Paired changes in a helical minibinder against a Translin family protein

The target was a Translin family protein from the Parcubacteria group, possibly a single domain of it, and the binder was a minibinder of 92 residues. The changes in binding described here were predicted, not measured, and the structures were likewise computed.

Target sequence: MIDKKFFSKLQKDYNSYDVGRRIIIKHSNDVLKFSKQAIFAIHREDMKQAENSLNEAKKILKYLQSKIKNEKALQYEGSYLAGIEEFVEAELFFQFIKTGKIFEIKDQKFNTQSYLGGLCDFTGELVRRAIFLATRHRYDEVAVCRQAIEDVVGELIKFNLLGKLRPKYDQAKNNLRKIEEIIYDLEIKRRK

Starting design: MTILEFLEEFRDMLKDLPQDNPNVKKMLEEIEKMIEEYEEDGDDDDEELIYEVFDFLYDMGLVFLIVGDEEQLKEFQELSDEFYEEFAKKLQ

The starting design was modelled with its third and fourth helices, and the loop between them, against a largely helical and strongly basic surface of the target. On the third helix, Glu47, Asp55 and Asp59 formed salt bridges with the target's Lys33, Arg128 and Lys178. Tyr51 and Phe54 lay against the target's Phe40, Tyr58 covered His43, Arg128 and Ile131, and Leu62, Leu65 and Ile66 filled a greasy stretch around Ile131, Ala134 and Leu186. On the fourth helix, Leu73 touched Thr135, Asp81 paired with Arg44, and Tyr84, Ala88 and Leu91 returned to Phe40. Each mutant below carried two changes and was compared with the parent sequence, the best design at that point.

It was methionine in place of Glu47, with phenylalanine in place of Leu65, whose consequences were computed first: predicted binding worsened greatly, and the parent sequence stood. Met47 had no steady contact where Glu47 had paired with the target's Lys33. Phe65 kept its backbone hydrogen bond to Lys189 but shifted its packing from Ala134 towards His137 and Tyr139, while neighbouring Ile66 lost its own backbone bond to Lys189. The larger ring probably disturbed this close-packed stretch, though the lost charge pair may have contributed.

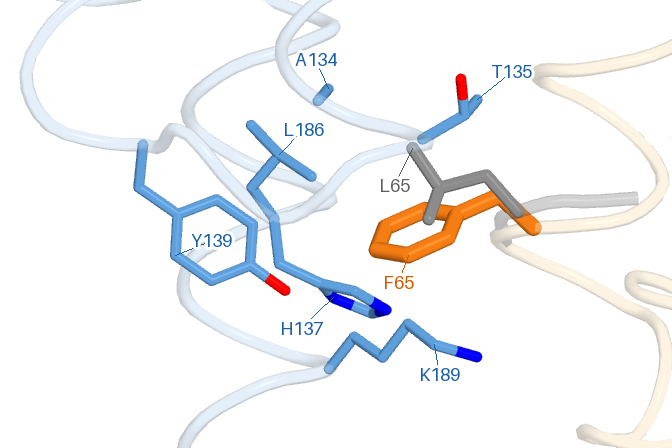
Phenylalanine in place of Leu65, with the old side chain in gray, the new one in orange and the target's Ala134, Thr135, His137, Tyr139, Leu186 and Lys189 in blue. Here and below, any dashes link polar atoms that lie close in one sampled model; a bond that most other predictions lack is treated as absent in the text.

With tryptophan in place of Gly68 and tyrosine in place of Leu73, the mutant was predicted to bind the target far more loosely, and it was not carried forward. In the parent, Gly68 sat in the loop and gave a backbone hydrogen bond to the target's Lys189, and Leu73 rested on Thr135. The mutant could not be placed reliably on the target, so its contacts cannot be described. Two larger side chains so near the surface may simply not have fitted.

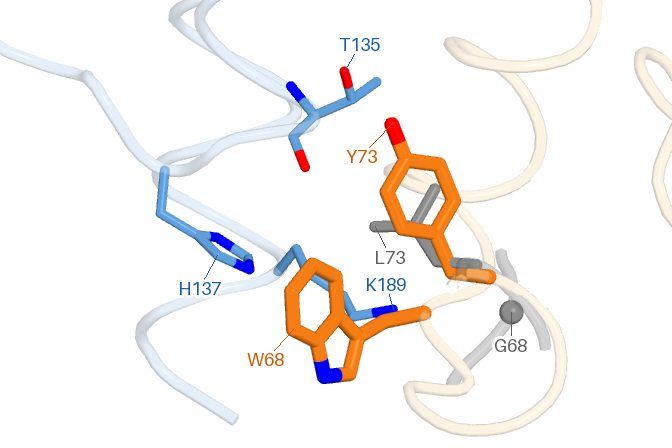
Tryptophan in place of Gly68 and tyrosine in place of Leu73, laid onto the earlier design's pose near the target's Thr135, His137 and Lys189.

After glutamate in place of Asp55 and leucine in place of Ile66, the mutant showed a predicted gain in affinity over the parent sequence, and it became the new parent. Glu55 kept the salt bridge with the target's Arg128 and also lay along that side chain. Leu66 still covered Asp185 and Leu186, although the backbone hydrogen bond to Lys189 was absent from this model. Nearby, Glu48 gained a salt bridge with Lys36. The longer acid at 55 probably reached the arginine more fully, but the two changes were not separated.

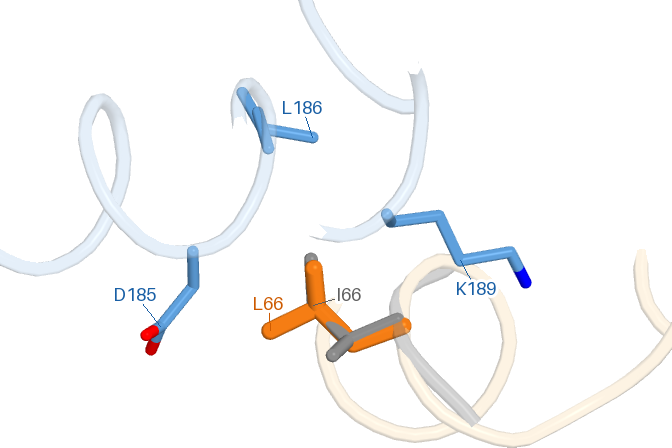
Leucine in place of Ile66, beside the target's Asp185, Leu186 and Lys189.

In comparison to the parent sequence, the mutant carrying tryptophan in place of Leu62 and phenylalanine in place of Leu91 showed a large predicted loss of affinity, and the parent was retained. Trp62 still covered the target's Ile131 and Ile182 and added Asp185. Phe91 exchanged Phe40 for Gln37 and lost its backbone hydrogen bond to Gln37. Leu66, Ala88 and Glu48 also lost contacts. The extra bulk probably pushed the helices out of their earlier fit.

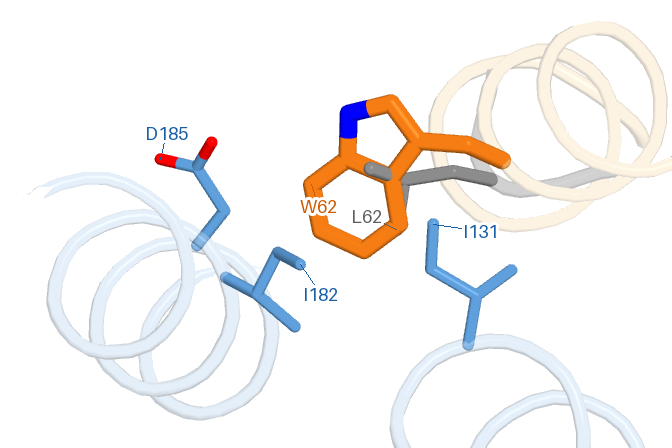
Tryptophan in place of Leu62, near the target's Ile131, Ile182 and Asp185.

It was histidine in place of Glu48, with alanine in place of Leu91, that was examined next: predicted binding worsened, and the parent sequence was kept. His48 made no steady contact where Glu48 had paired with the target's Lys36. Ala91 lost both the packing on Phe40 and the backbone hydrogen bond to Gln37, and Tyr51 and Ala88 lost contacts as well. Alanine was probably too small to cover Phe40.

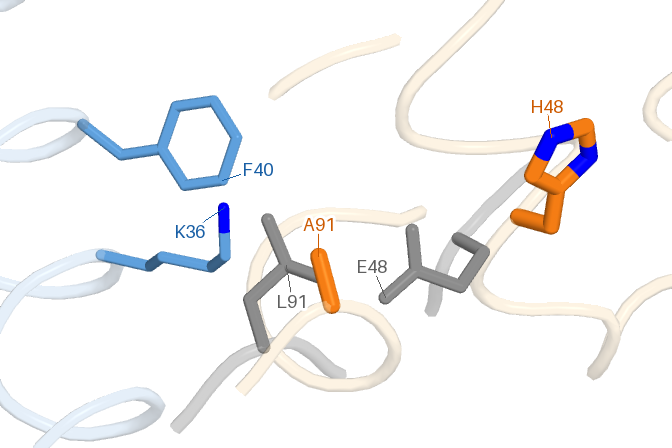
Alanine in place of Leu91 and histidine in place of Glu48, with the target's Lys36 and Phe40.

With tryptophan in place of Tyr51 and lysine in place of Gln92, the mutant was predicted to bind the target much more loosely, and the parent sequence remained. Trp51 stayed on the target's Phe40 but left Lys36, and Glu48 lost its salt bridge with that same lysine. Lys92 lay only loosely near Lys33 and Gln37. Asp81 gained a salt bridge with Arg136, which evidently did not compensate. A positive charge near Lys33 was probably unhelpful, but the contacts do not account for so large a loss.

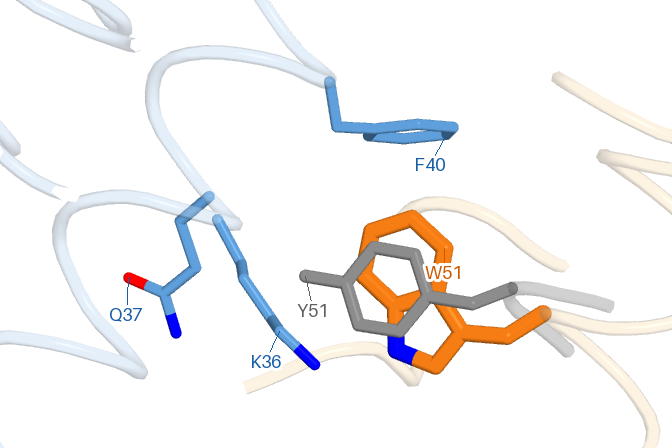
Tryptophan in place of Tyr51, near the target's Lys36, Gln37 and Phe40.

After alanine in place of Glu48 and methionine in place of Gln77, the mutant showed predicted parity with the parent sequence, which was left unchanged. Ala48 gave up the salt bridge with the target's Lys36, and Tyr51 no longer lay against that residue. Gln77 had used its side chain to hydrogen-bond the backbone of Thr135; Met77 instead packed against Thr135 and Arg136. That new nonpolar contact may have offset the lost polar ones.

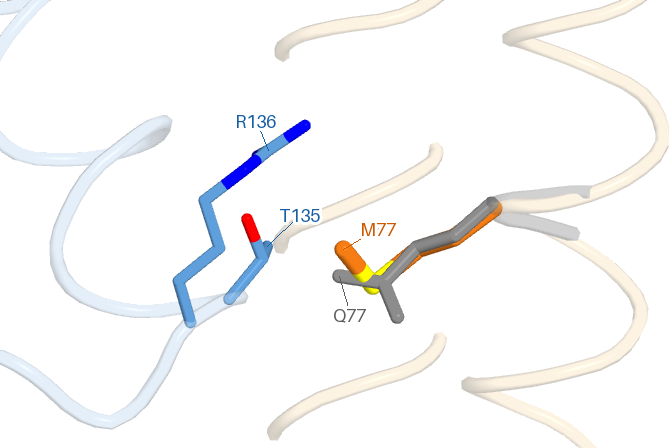
Methionine in place of Gln77, near the target's Thr135 and Arg136.

In comparison to the parent sequence, the mutant carrying leucine in place of Phe54 and isoleucine in place of Leu66 showed a predicted loss of affinity, and neither change was kept. Leu54 still touched the target's Phe40. Ile66 held Asp185 and Leu186 and even recovered the backbone hydrogen bond to Lys189, while Glu48 lost its salt bridge with Lys36. Leucine probably offered Phe40 less surface than phenylalanine had, without adding any charge that the basic surroundings could use.

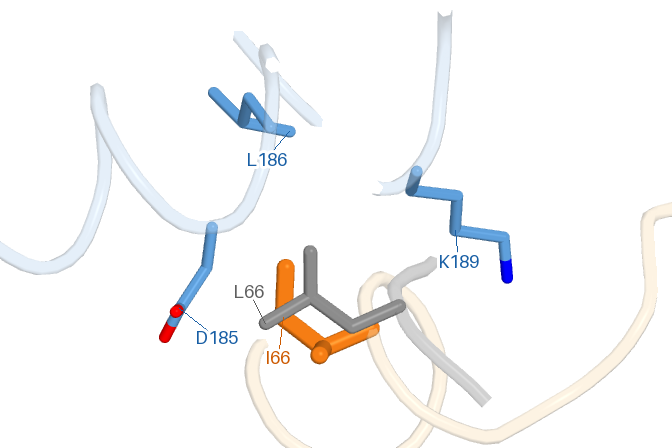
Isoleucine in place of Leu66, beside the target's Asp185, Leu186 and Lys189.

It was valine in place of Gln77, with lysine in place of Ala88, that came next: predicted binding improved, and both changes entered the parent sequence. Val77 gave up the hydrogen bond to the backbone of the target's Thr135 and rested lightly near Thr135 and Arg136. Lys88 only grazed Phe40, which Ala88 had packed against. Elsewhere, Asp81 gained a salt bridge with Arg136 and Gln92 settled on Gln49, while Asp59 lost its pairing with Lys178. These mixed contacts do not clearly explain the gain.

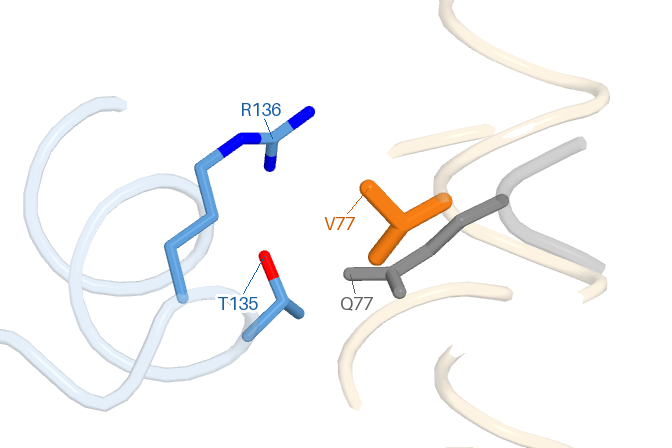
Valine in place of Gln77, near the target's Thr135 and Arg136.

With alanine in place of Tyr58 and valine in place of Leu91, the mutant was predicted to bind the target more tightly, and it became the parent sequence. Tyr58 had packed on the target's His43 and Arg128 and hydrogen-bonded to His43; Ala58 kept only Arg128. Val91 preserved both the packing on Phe40 and the backbone hydrogen bond to Gln37. Around them, Ile50 reached Phe40, Tyr51 used its side chain to hydrogen-bond the backbone of Gln37, and Phe54 reached His43. Removing the bulky tyrosine probably let its neighbours settle closer.

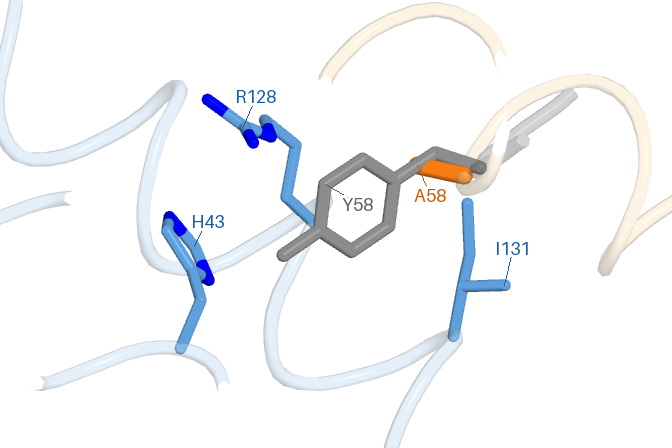
Alanine in place of Tyr58, near the target's His43, Arg128 and Ile131.

After alanine in place of Gly61 and leucine in place of Val91, the mutant showed a predicted loss in affinity relative to the parent sequence, which was retained. Ala61 lay lightly near the target's Ile131, Phe132 and Thr135, much as Gly61 had. Leu91 kept its backbone hydrogen bond to Gln37 but packed on that residue instead of Phe40. The recent contacts of Ile50, Tyr51 and Phe54 with Phe40, Gln37 and His43 disappeared. Even a small added side chain at 61 may have crowded the helix.

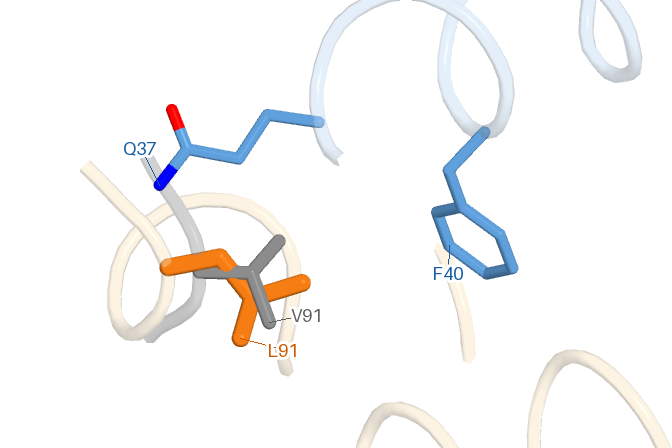
Leucine in place of Val91, near the target's Gln37 and Phe40.

In comparison to the parent sequence, the mutant carrying tryptophan in place of Ser80 and glycine in place of Gln92 showed a predicted loss of affinity, and the parent stood. Ser80 had only brushed the target's Arg44, whereas Trp80 packed on Phe132. Gly92 lost the firm contact that Gln92 had made with Gln49. Val77 came away from Thr135 and Arg136, and Tyr84 from Asp46. The large ring probably gained its own contact at its neighbours' expense.

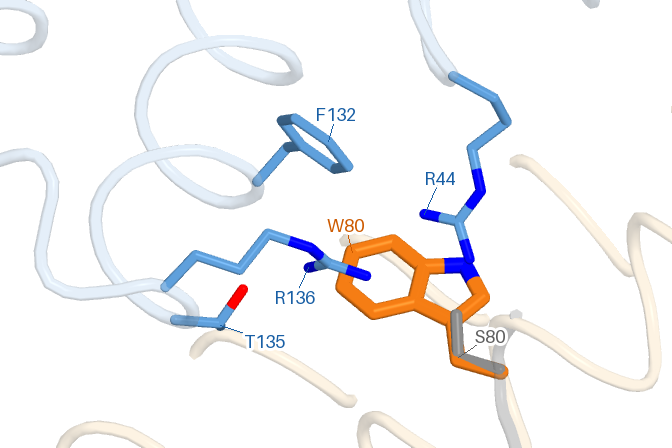
Tryptophan in place of Ser80, near the target's Arg44, Phe132, Thr135 and Arg136.

It was glutamate in place of Phe54, with phenylalanine in place of Val67, that was modelled next: predicted binding held, and the parent sequence was not replaced. Phe54 had covered the target's Phe40, His43 and Arg44; Glu54 kept Phe40 and formed a salt bridge with Arg44. Phe67, like Val67, lay only lightly near Lys189. Glu47 and Ser80 gained hydrogen bonds, while Tyr84 and Val91 lost contacts. The new charge pair probably made up for the lost aromatic surface.

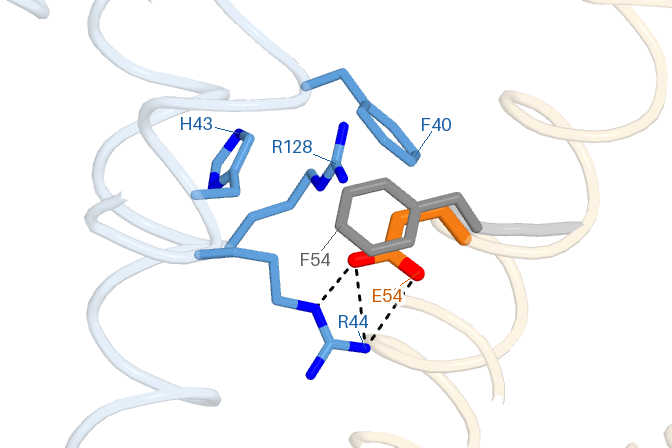
Glutamate in place of Phe54, near the target's Phe40, His43, Arg44 and Arg128.

With serine in place of Gly61 and isoleucine in place of Leu73, the mutant was predicted to bind the target more loosely, and the parent sequence was kept. Ser61 remained lightly placed near the target's Ile131 and Thr135, and Ile73 still packed on Thr135. The losses lay elsewhere: Ile50, Tyr51 and Phe54 again gave up their contacts with Phe40, Gln37 and His43. As with alanine, added size at 61 may have been responsible, though the paired change leaves this open.

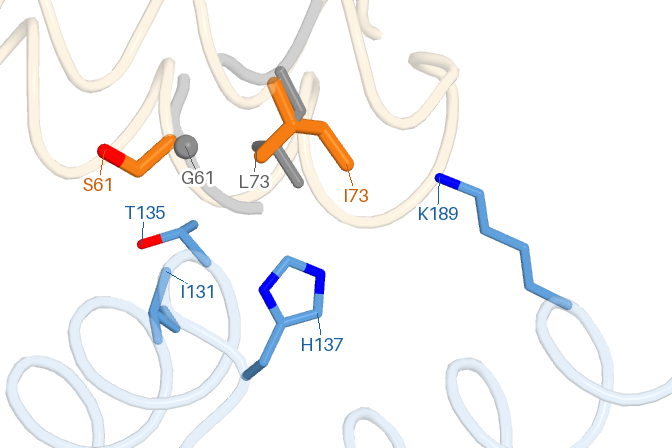
Isoleucine in place of Leu73 and serine in place of Gly61, near the target's Ile131, Thr135, His137 and Lys189.

After methionine in place of Leu62 and glutamate in place of Leu73, the mutant showed a large predicted loss in affinity relative to the parent sequence, which remained in place. Met62 held the same contacts with the target's Ile131 and Ile182. Glu73 exchanged the packing on Thr135 for a salt bridge with Lys189. Tyr51 and Glu70 lost hydrogen bonds to Gln37 and His137, and Val77 left Arg136. A charged group probably suited the spot held by Leu73 poorly, despite its new partner.

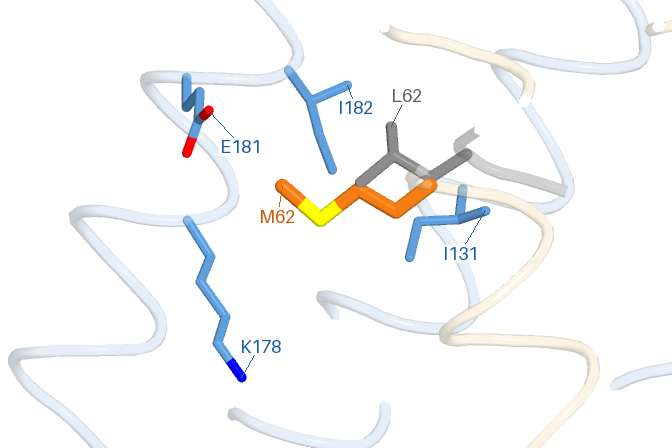
Methionine in place of Leu62, near the target's Ile131, Lys178, Glu181 and Ile182.

In comparison to the parent sequence, the mutant carrying lysine in place of Asp81 and histidine in place of Tyr84 showed a large predicted loss of affinity, and neither change was adopted. Asp81 had paired with the target's Arg44 and Arg136; Lys81 instead brought a like charge close to Arg136. Tyr84 had covered Phe40, Ala41, Arg44 and Asp46 and hydrogen-bonded to Asp46, whereas His84 made no steady contact. Repulsion between positive charges probably contributed.

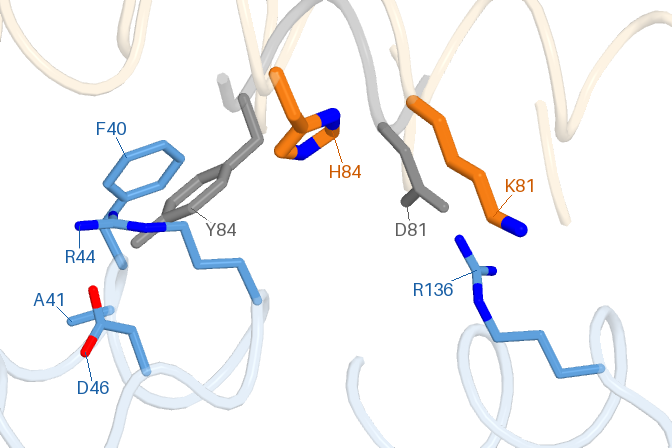
Histidine in place of Tyr84 and lysine in place of Asp81, near the target's Phe40, Ala41, Arg44, Asp46 and Arg136.

The best design overall was therefore the parent sequence carrying Glu55, Ala58, Leu66, Val77, Lys88 and Val91, with predicted binding far better than that of the starting design.

Final design: MTILEFLEEFRDMLKDLPQDNPNVKKMLEEIEKMIEEYEEDGDDDDEELIYEVFEFLADMGLVFLLVGDEEQLKEFVELSDEFYEEFKKKVQ

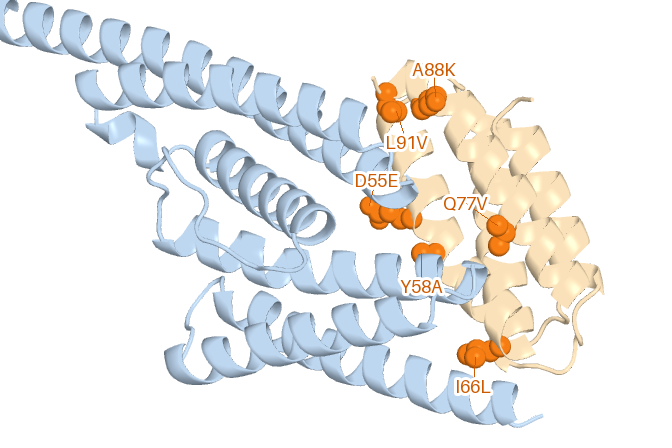
The whole final complex, with the target in pale blue, the binder in pale orange and the side chains that differ from the start shown as orange spheres.

Taken together, the predictions favor a binder that answers this basic surface with acids and wraps the target's Phe40 in nonpolar and aromatic side chains. Glutamate suited position 55, opposite Arg128, and aspartate suited 81, between Arg44 and Arg136, where lysine is best avoided. Glu47 and Glu48 faced Lys33 and Lys36, but Glu48 seemed helpful rather than essential, since alanine there, with methionine at 77, cost nothing overall. Around Phe40, the predictions favor tyrosine at 51 and 84 and a mid-sized aliphatic residue at 91; at 54, phenylalanine served well and glutamate was tolerated, but leucine accompanied a loss. Leucine was favored at 62, 65, 66 and 73, and an acid at 73 did not pay even with a lysine nearby. Small residues were favored where the helix or loop ran close to the target: alanine at 58 and glycine at 61 and 68. Valine suited 77, while large aromatic replacements at 62, 65, 68 and 80 all accompanied losses. Because every mutant carried two changes, these preferences remain provisional for any single position.